# Fitting a nanobody to SufU

SufU is a zinc-dependent sulfurtransferase, and the sequence here may represent just one domain of it. The site in question spans helices and neighboring loops, with many acidic side chains and a few basic and hydrophobic ones.

Target sequence: MDLSDIYTELIMEHNSSSRNKRHIDRPNMVLKGRNPSCGDEIEIELKVEDNVVKDAAFTGVGCAISQASTSMMIDLIKEKPVSEVEDLINTFLGMIKREITDDEKLEVLDEAAALKNISNMPARVKCAVLSWHTLDDGLKDKE

Starting nanobody: EVQLVESGGGVVQPGGSLRLSCVASRIKSRLGSMAWYRQTPGNQRDWLATIRGDGSAYYADSVKGRFTVSRDNAKNTVYLQMNSLRPEDTALYYCRDLVRGYWGQGTLVTVSS

A model of the two together, with the target as the first chain:
Amino acid sequence: MDLSDIYTELIMEHNSSSRNKRHIDRPNMVLKGRNPSCGDEIEIELKVEDNVVKDAAFTGVGCAISQASTSMMIDLIKEKPVSEVEDLINTFLGMIKREITDDEKLEVLDEAAALKNISNMPARVKCAVLSWHTLDDGLKDKE
Amino acid sequence: EVQLVESGGGVVQPGGSLRLSCVASRIKSRLGSMAWYRQTPGNQRDWLATIRGDGSAYYADSVKGRFTVSRDNAKNTVYLQMNSLRPEDTALYYCRDLVRGYWGQGTLVTVSS
């Protein structure tokens, strides 16, 4: 697995695309996340119906890593039950903490698995996890 | 380890069509997101299209409207339908497993009269 090449390419693709950086129609959850250390500010809009994430998108400002990680998260959670989204968040955060290292367990993260080795870059970790923590906190508050 | 094999490349005249296939083997679980790239000599590989496990697809502007990516999950196969081919589409075409980072070996497409 050559993570350096796929990491760079996925960051560039997600930052050049506007497919997930938008407003959605009639969101029923709006979640704000802020990383004061580097000035990242994101807003995640969700439409959750019958415990399924029907649509999701984000807006805001931040570094390339926070923007791409948020875009990958949006791709992953759409059309998923909230319980599955919670499992995906735990898997991603476990990957970043190096608590989950089994590549087969990480396959559920799809493109976001490319961020596995960001744990070697402590200064970038907060950027990568901002949106995932923002979503986690928001879903727990709605329980 | 996942093994990816592309096929369907060949020589075609401008305006013609080709369908490329990418077959994945040695899969322990499901295929996730897959992508197509192409490369000309002396240049970096260019991203063309991505298809997610659910069939949703995204395209580079240079190929949108001419190329279509699709998948058959029962066969662990991804396809690239290339229409209205131009000489500048001449390249080595690769598929890539975006979950695990593996590349196929490539299939050559030549568009010339």

All structures and binding effects here are computed rather than measured, so they may be mistaken. Residues are numbered sequentially along each chain, without an antibody numbering scheme. Every substitution is in the binder, and each round is compared with the working design, the best so far.

## 1. Position 56

Binder Ser56, in the CDR2 loop, has no steady contact with SufU. What does p.Ser56Arg do?

Predicted affinity rises sharply, and this becomes the working design. Arg56 hydrogen-bonds to the backbone of target Asp75, and binder Tyr58 gains a hydrogen bond to that residue too. The longer reach apparently outweighs the like charges of target Lys78 and Lys80 nearby.

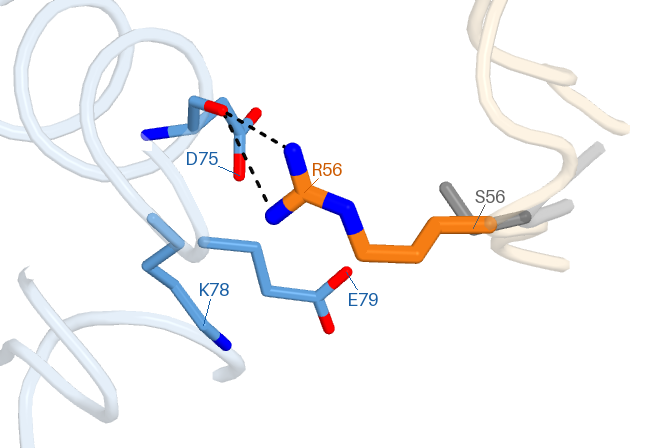
The p.Ser56Arg site beside Asp75, Lys78 and Glu79, with the old side chain gray, the new one orange and target residues blue. Only one of the repeated predictions is pictured each time, with dashes for its possible hydrogen bonds; the text counts only contacts that most of the models share.

## 2. Position 58

Tyr58, also in CDR2, rests against target Arg19 and Asp75 and hydrogen-bonds to the latter. How does p.Tyr58Gly fare?

The variant is predicted to bind far worse. It cannot be placed reliably on SufU, so its contacts are unknown. Glycine probably removes a supporting surface and loosens the backbone.

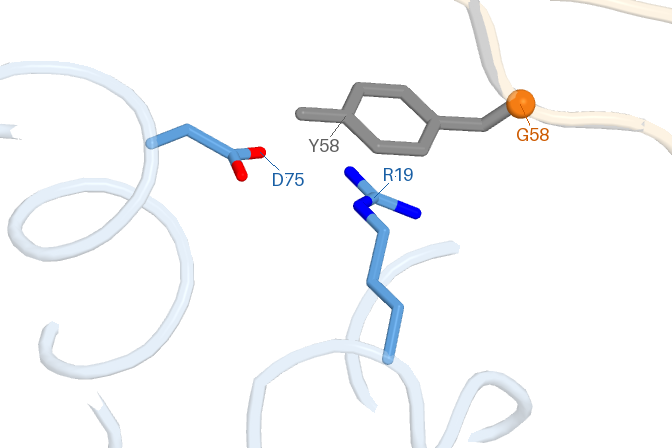
The p.Tyr58Gly variant laid onto the earlier pose, with target Arg19 and Asp75.

## 3. Position 52

Arg52 in CDR2 lies against target Asp75, hydrogen-bonds to its backbone and forms a salt bridge with Asp110. What follows from p.Arg52Met?

Predicted affinity falls steeply. Met52 still touches Asp75 but makes neither polar link, which likely matters on this acidic patch. Binder Tyr58 also loses its hydrogen bond, and Arg96 and Leu98 leave target Ile6.

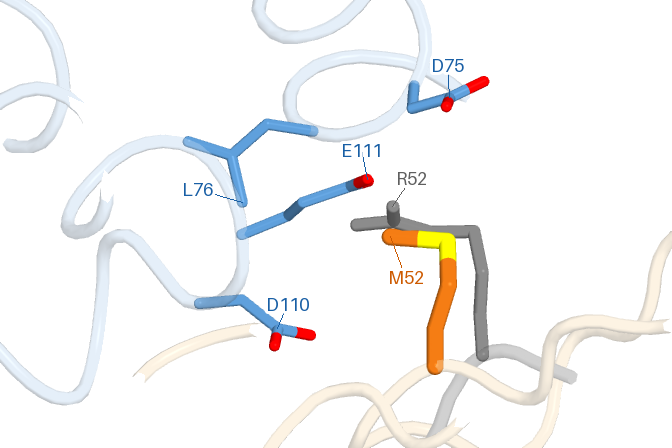
The p.Arg52Met site with target Asp75, Leu76, Asp110 and Glu111.

## 4. Position 29

In CDR1, Ser29 hydrogen-bonds to target Glu107. What happens with p.Ser29Val?

The design is predicted to bind much worse. Val29 finds no lasting partner, although binder Ser33 gains a hydrogen bond to target Glu111. Losing the hydroxyl may contribute, and branched valine may also fit this loop poorly.

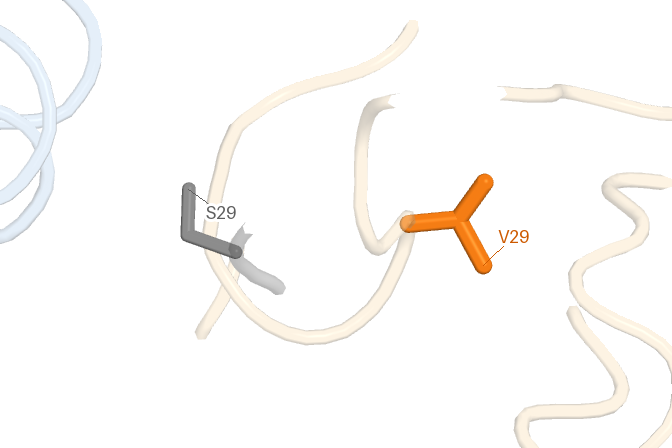
The p.Ser29Val site, with the old binder laid onto the new pose and no target residue close enough to draw.

## 5. Position 52

Arg52 still links target Asp75 and Asp110. Where does p.Arg52Thr lead?

Predicted affinity falls. Thr52 holds neither partner, presumably because it is short and uncharged. The contacts do not explain why it costs less than methionine.

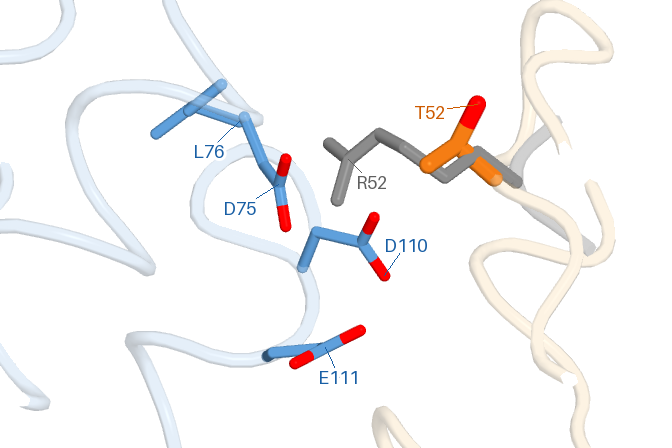
The p.Arg52Thr site with target Asp75, Leu76, Asp110 and Glu111.

## 6. Position 98

Leu98 in CDR3 nestles against target Ile6, Leu10 and Glu111. What is the effect of p.Leu98Ser?

Predicted affinity holds about level, and the working design keeps leucine. Ser98 touches only Glu111, and the pose shifts. Binder Thr50 gains a hydrogen bond to target Glu13, while Arg52 and Tyr58 lose theirs to Asp75. Leucine's hydrophobic contacts seem dispensable.

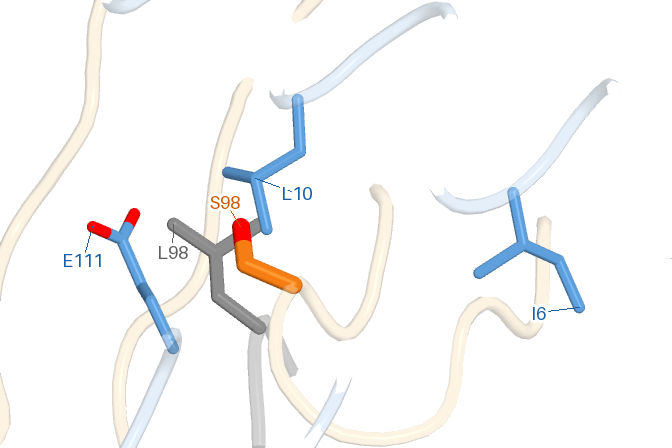
The p.Leu98Ser site with target Ile6, Leu10 and Glu111.

## 7. Positions 58 and 97

Tyr58 contacts target Arg19 and Asp75, while Asp97 in CDR3 only grazes target Ile6. What do p.Tyr58Phe and p.Asp97Asn do together?

The pair is predicted to bind worse. Phe58 stays against Arg19 but loses Asp75, and Asn97 remains marginal. The missing hydroxyl is a plausible cause, though the two substitutions cannot be separated.

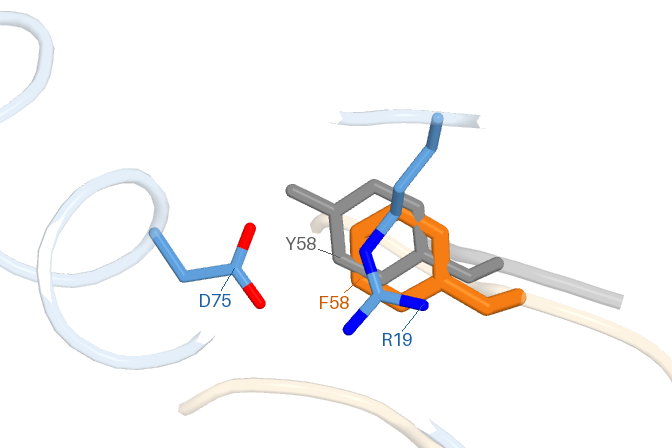
The p.Tyr58Phe site with target Arg19 and Asp75.

## 8. Position 99

Val99 in CDR3 sits against target Glu107 and Asp110. How does the design respond to p.Val99Asn?

There is a large fall in predicted affinity. Yet Asn99 hydrogen-bonds to the backbone of both residues, and binder Lys28 gains a salt bridge to target Glu104. These contacts do not account for the loss. Perhaps shielding a polar amide from water costs more than its bonds repay.

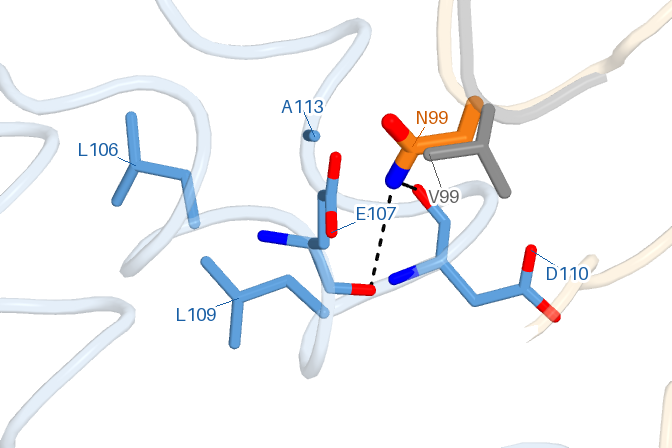
The p.Val99Asn site with target Leu106, Glu107, Leu109, Asp110 and Ala113.

## 9. Positions 29 and 100

Target Glu107 takes a hydrogen bond from Ser29 and a salt bridge from Arg100 in CDR3. What comes of p.Ser29Asn with p.Arg100Asn?

Predicted affinity falls. Asn29 preserves the hydrogen bond and leans on Glu107, but Asn100 has no stable contact. Binder Val99 also leaves Glu107, and Arg52 loses its backbone bond to target Asp75. The lost charge pair may be responsible, but neither substitution is tested alone.

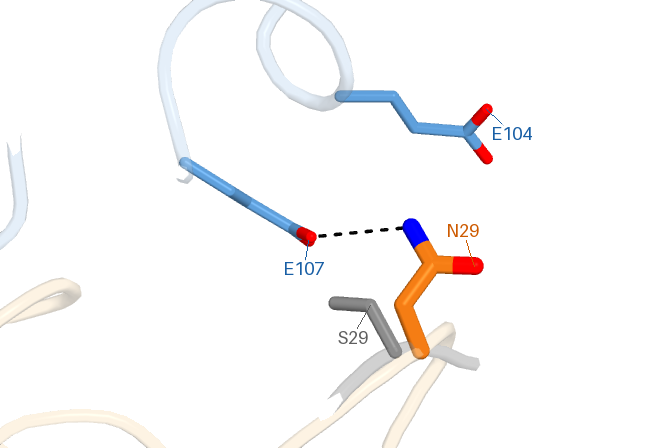
The p.Ser29Asn site with target Glu104 and Glu107.

## 10. Position 98

Leu98 again starts against target Ile6, Leu10 and Glu111. What does p.Leu98Arg bring?

This variant is predicted to bind better and becomes the working design. Arg98 forms salt bridges with target Glu9, Glu13 and Glu111. Matching that acidic cluster seems worth more than leucine's packing, even as Arg52 loses its backbone bond to target Asp75 and Val99 leaves Glu107.

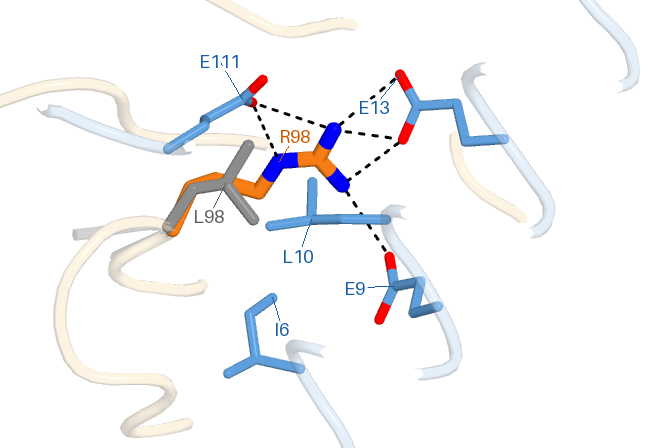
The p.Leu98Arg site with target Ile6, Glu9, Leu10, Glu13 and Glu111.

## 11. Positions 56 and 58

Arg56 bonds to the backbone of target Asp75, and Tyr58 lies against target Arg19. How do p.Arg56Tyr and p.Tyr58Val perform together?

Predicted affinity falls a long way. Tyr56 takes up contact with Arg19, Val58 holds nothing steadily, and binder Arg52 loses its salt bridge to target Asp110. Moving the ring apparently cannot replace the earlier arrangement, though each substitution's share is unknown.

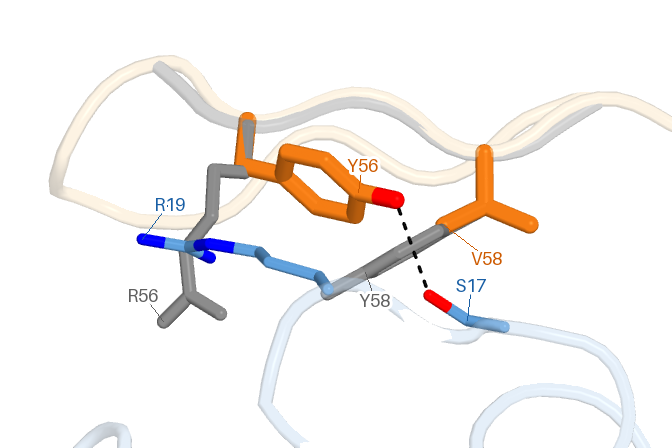
The p.Arg56Tyr and p.Tyr58Val sites with target Ser17 and Arg19, the old binder laid onto the new pose.

## 12. Positions 52 and 53

Arg52 now touches target Asp75 and pairs with Asp110, while its CDR2 neighbor Gly53 has no regular partner. What results from p.Arg52Met with p.Gly53Arg?

Predicted affinity rises, and both enter the working design. Met52 stays against Asp75. Arg53 lies along target Glu107, Val108 and Asp110, hydrogen-bonding to the backbone of Glu107 and, through its own backbone, to Asp110. Binder Arg56 adds a bond to the backbone of target Lys78. Since methionine alone was costly in an earlier design, Arg53 plausibly compensates by engaging the acidic patch from next door.

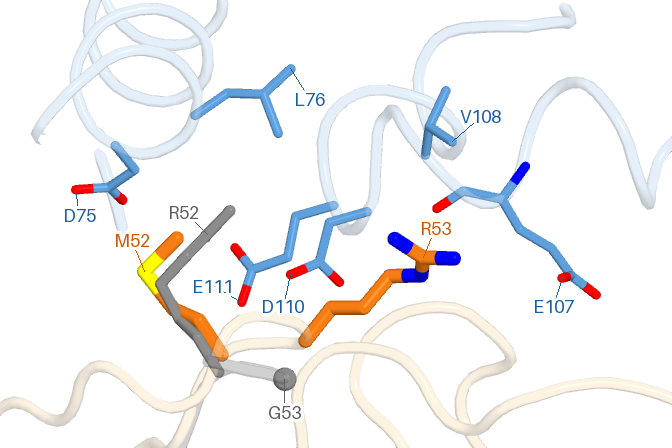
The p.Arg52Met and p.Gly53Arg sites with target Asp75, Glu107, Val108 and Asp110.

## 13. Position 56

Arg56 bonds to the backbone of target Asp75 and Lys78 and rests on Lys78 and Glu79, near the like charge of Lys80. What does p.Arg56Tyr do alone?

It is predicted to bind worse. Tyr56 makes just a hydrogen bond to Lys78, and binder Ser33, Tyr37 and Arg53 each lose a hydrogen bond, although Asp54 gains contact with target Lys80. Arginine's flexible reach and multiple donors probably suit these backbone oxygens better.

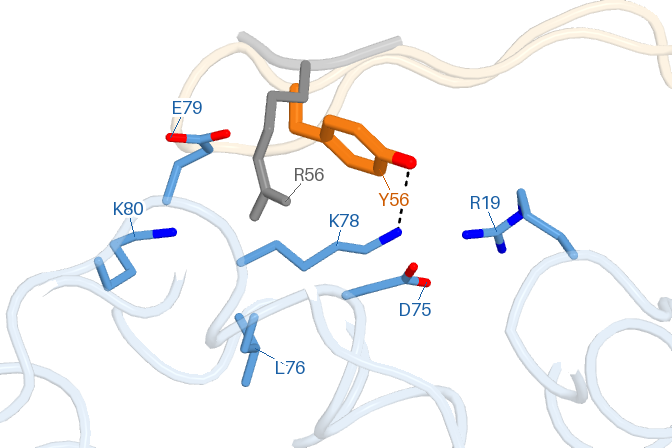
The p.Arg56Tyr site with target Asp75, Lys78, Glu79 and Lys80.

## 14. Position 53

Arg53 spans target Glu107, Val108 and Asp110. How does p.Arg53Lys compare?

Predicted affinity falls. Lys53 merely brushes Asp110, and the contacts of binder Tyr37 and Arg96 move away from target Glu13 toward Glu9 and Asp5, respectively. Charge alone seems insufficient, with arginine's broad guanidinium group likely offering better packing and bonding.

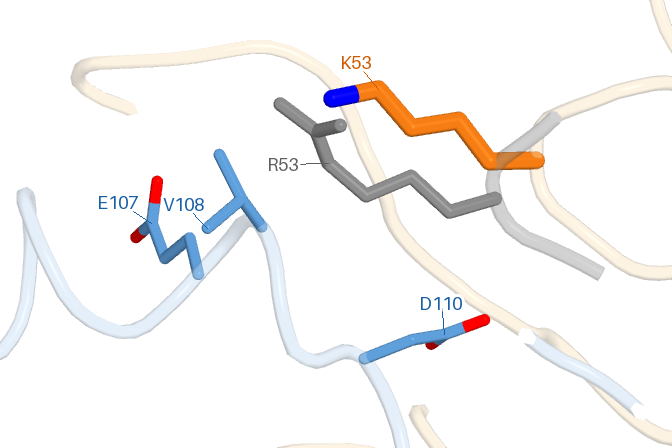
The p.Arg53Lys site with target Glu107, Val108 and Asp110.

## 15. Positions 29 and 32

In CDR1, Ser29 hydrogen-bonds to target Glu107, and Gly32 scarcely reaches Asp110. What happens with p.Ser29Tyr and p.Gly32Leu?

Predicted affinity is essentially unchanged, so the working design stays. Tyr29 has no steady partner and binder Ser33 loses a hydrogen bond to Asp110, but Leu32 settles against Glu107. The new packing may offset the losses, or Ser29's bond may matter less than valine suggested.

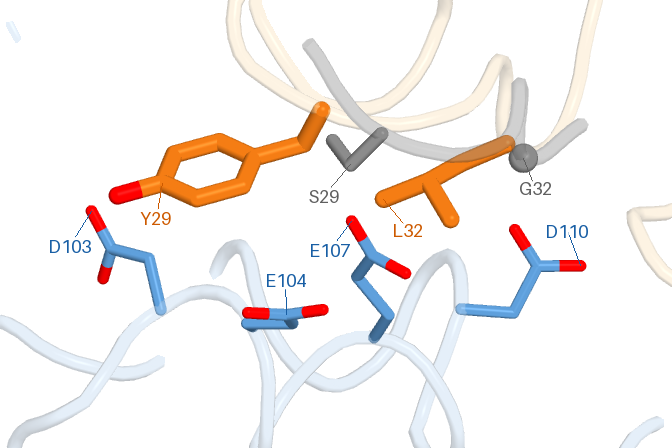
The p.Ser29Tyr and p.Gly32Leu sites with target Asp103, Glu104, Glu107 and Asp110.

## What SufU wants from a binder

The best design comes from round 12 and carries p.Arg52Met, p.Gly53Arg, p.Ser56Arg and p.Leu98Arg. It is predicted to bind far better than the starting nanobody, with a confidently modelled interface.

Final nanobody: EVQLVESGGGVVQPGGSLRLSCVASRIKSRLGSMAWYRQTPGNQRDWLATIMRDGRAYYADSVKGRFTVSRDNAKNTVYLQMNSLRPEDTALYYCRDRVRGYWGQGTLVTVSS

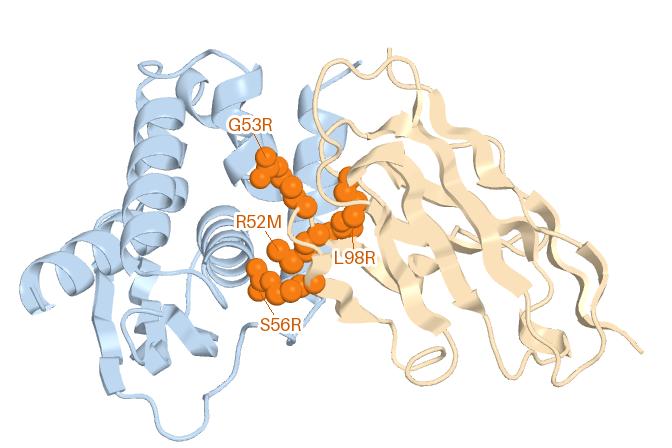
The final complex, with SufU pale blue, the binder pale orange and side chains that differ from the start as orange spheres.

The predictions favor well-placed arginines: binder position 53 along target Glu107, Val108 and Asp110, position 56 at the backbone of Asp75 and Lys78, and position 98 between Glu13 and Glu111. They also favor keeping Tyr58 against target Arg19 and the small, hydrophobic Val99 against Asp110. Binder Ser33, Tyr37 and Arg96 support the modelled interface with polar links to acidic residues, though none is varied here.

The predictions argue against stripping the ring from position 58, removing Arg52 without an arginine next door, and placing valine at 29, lysine at 53, tyrosine at 56 or asparagine at 99. As those last three suggest, keeping a charge or offering a hydrogen bond is not enough unless the side chain also fits.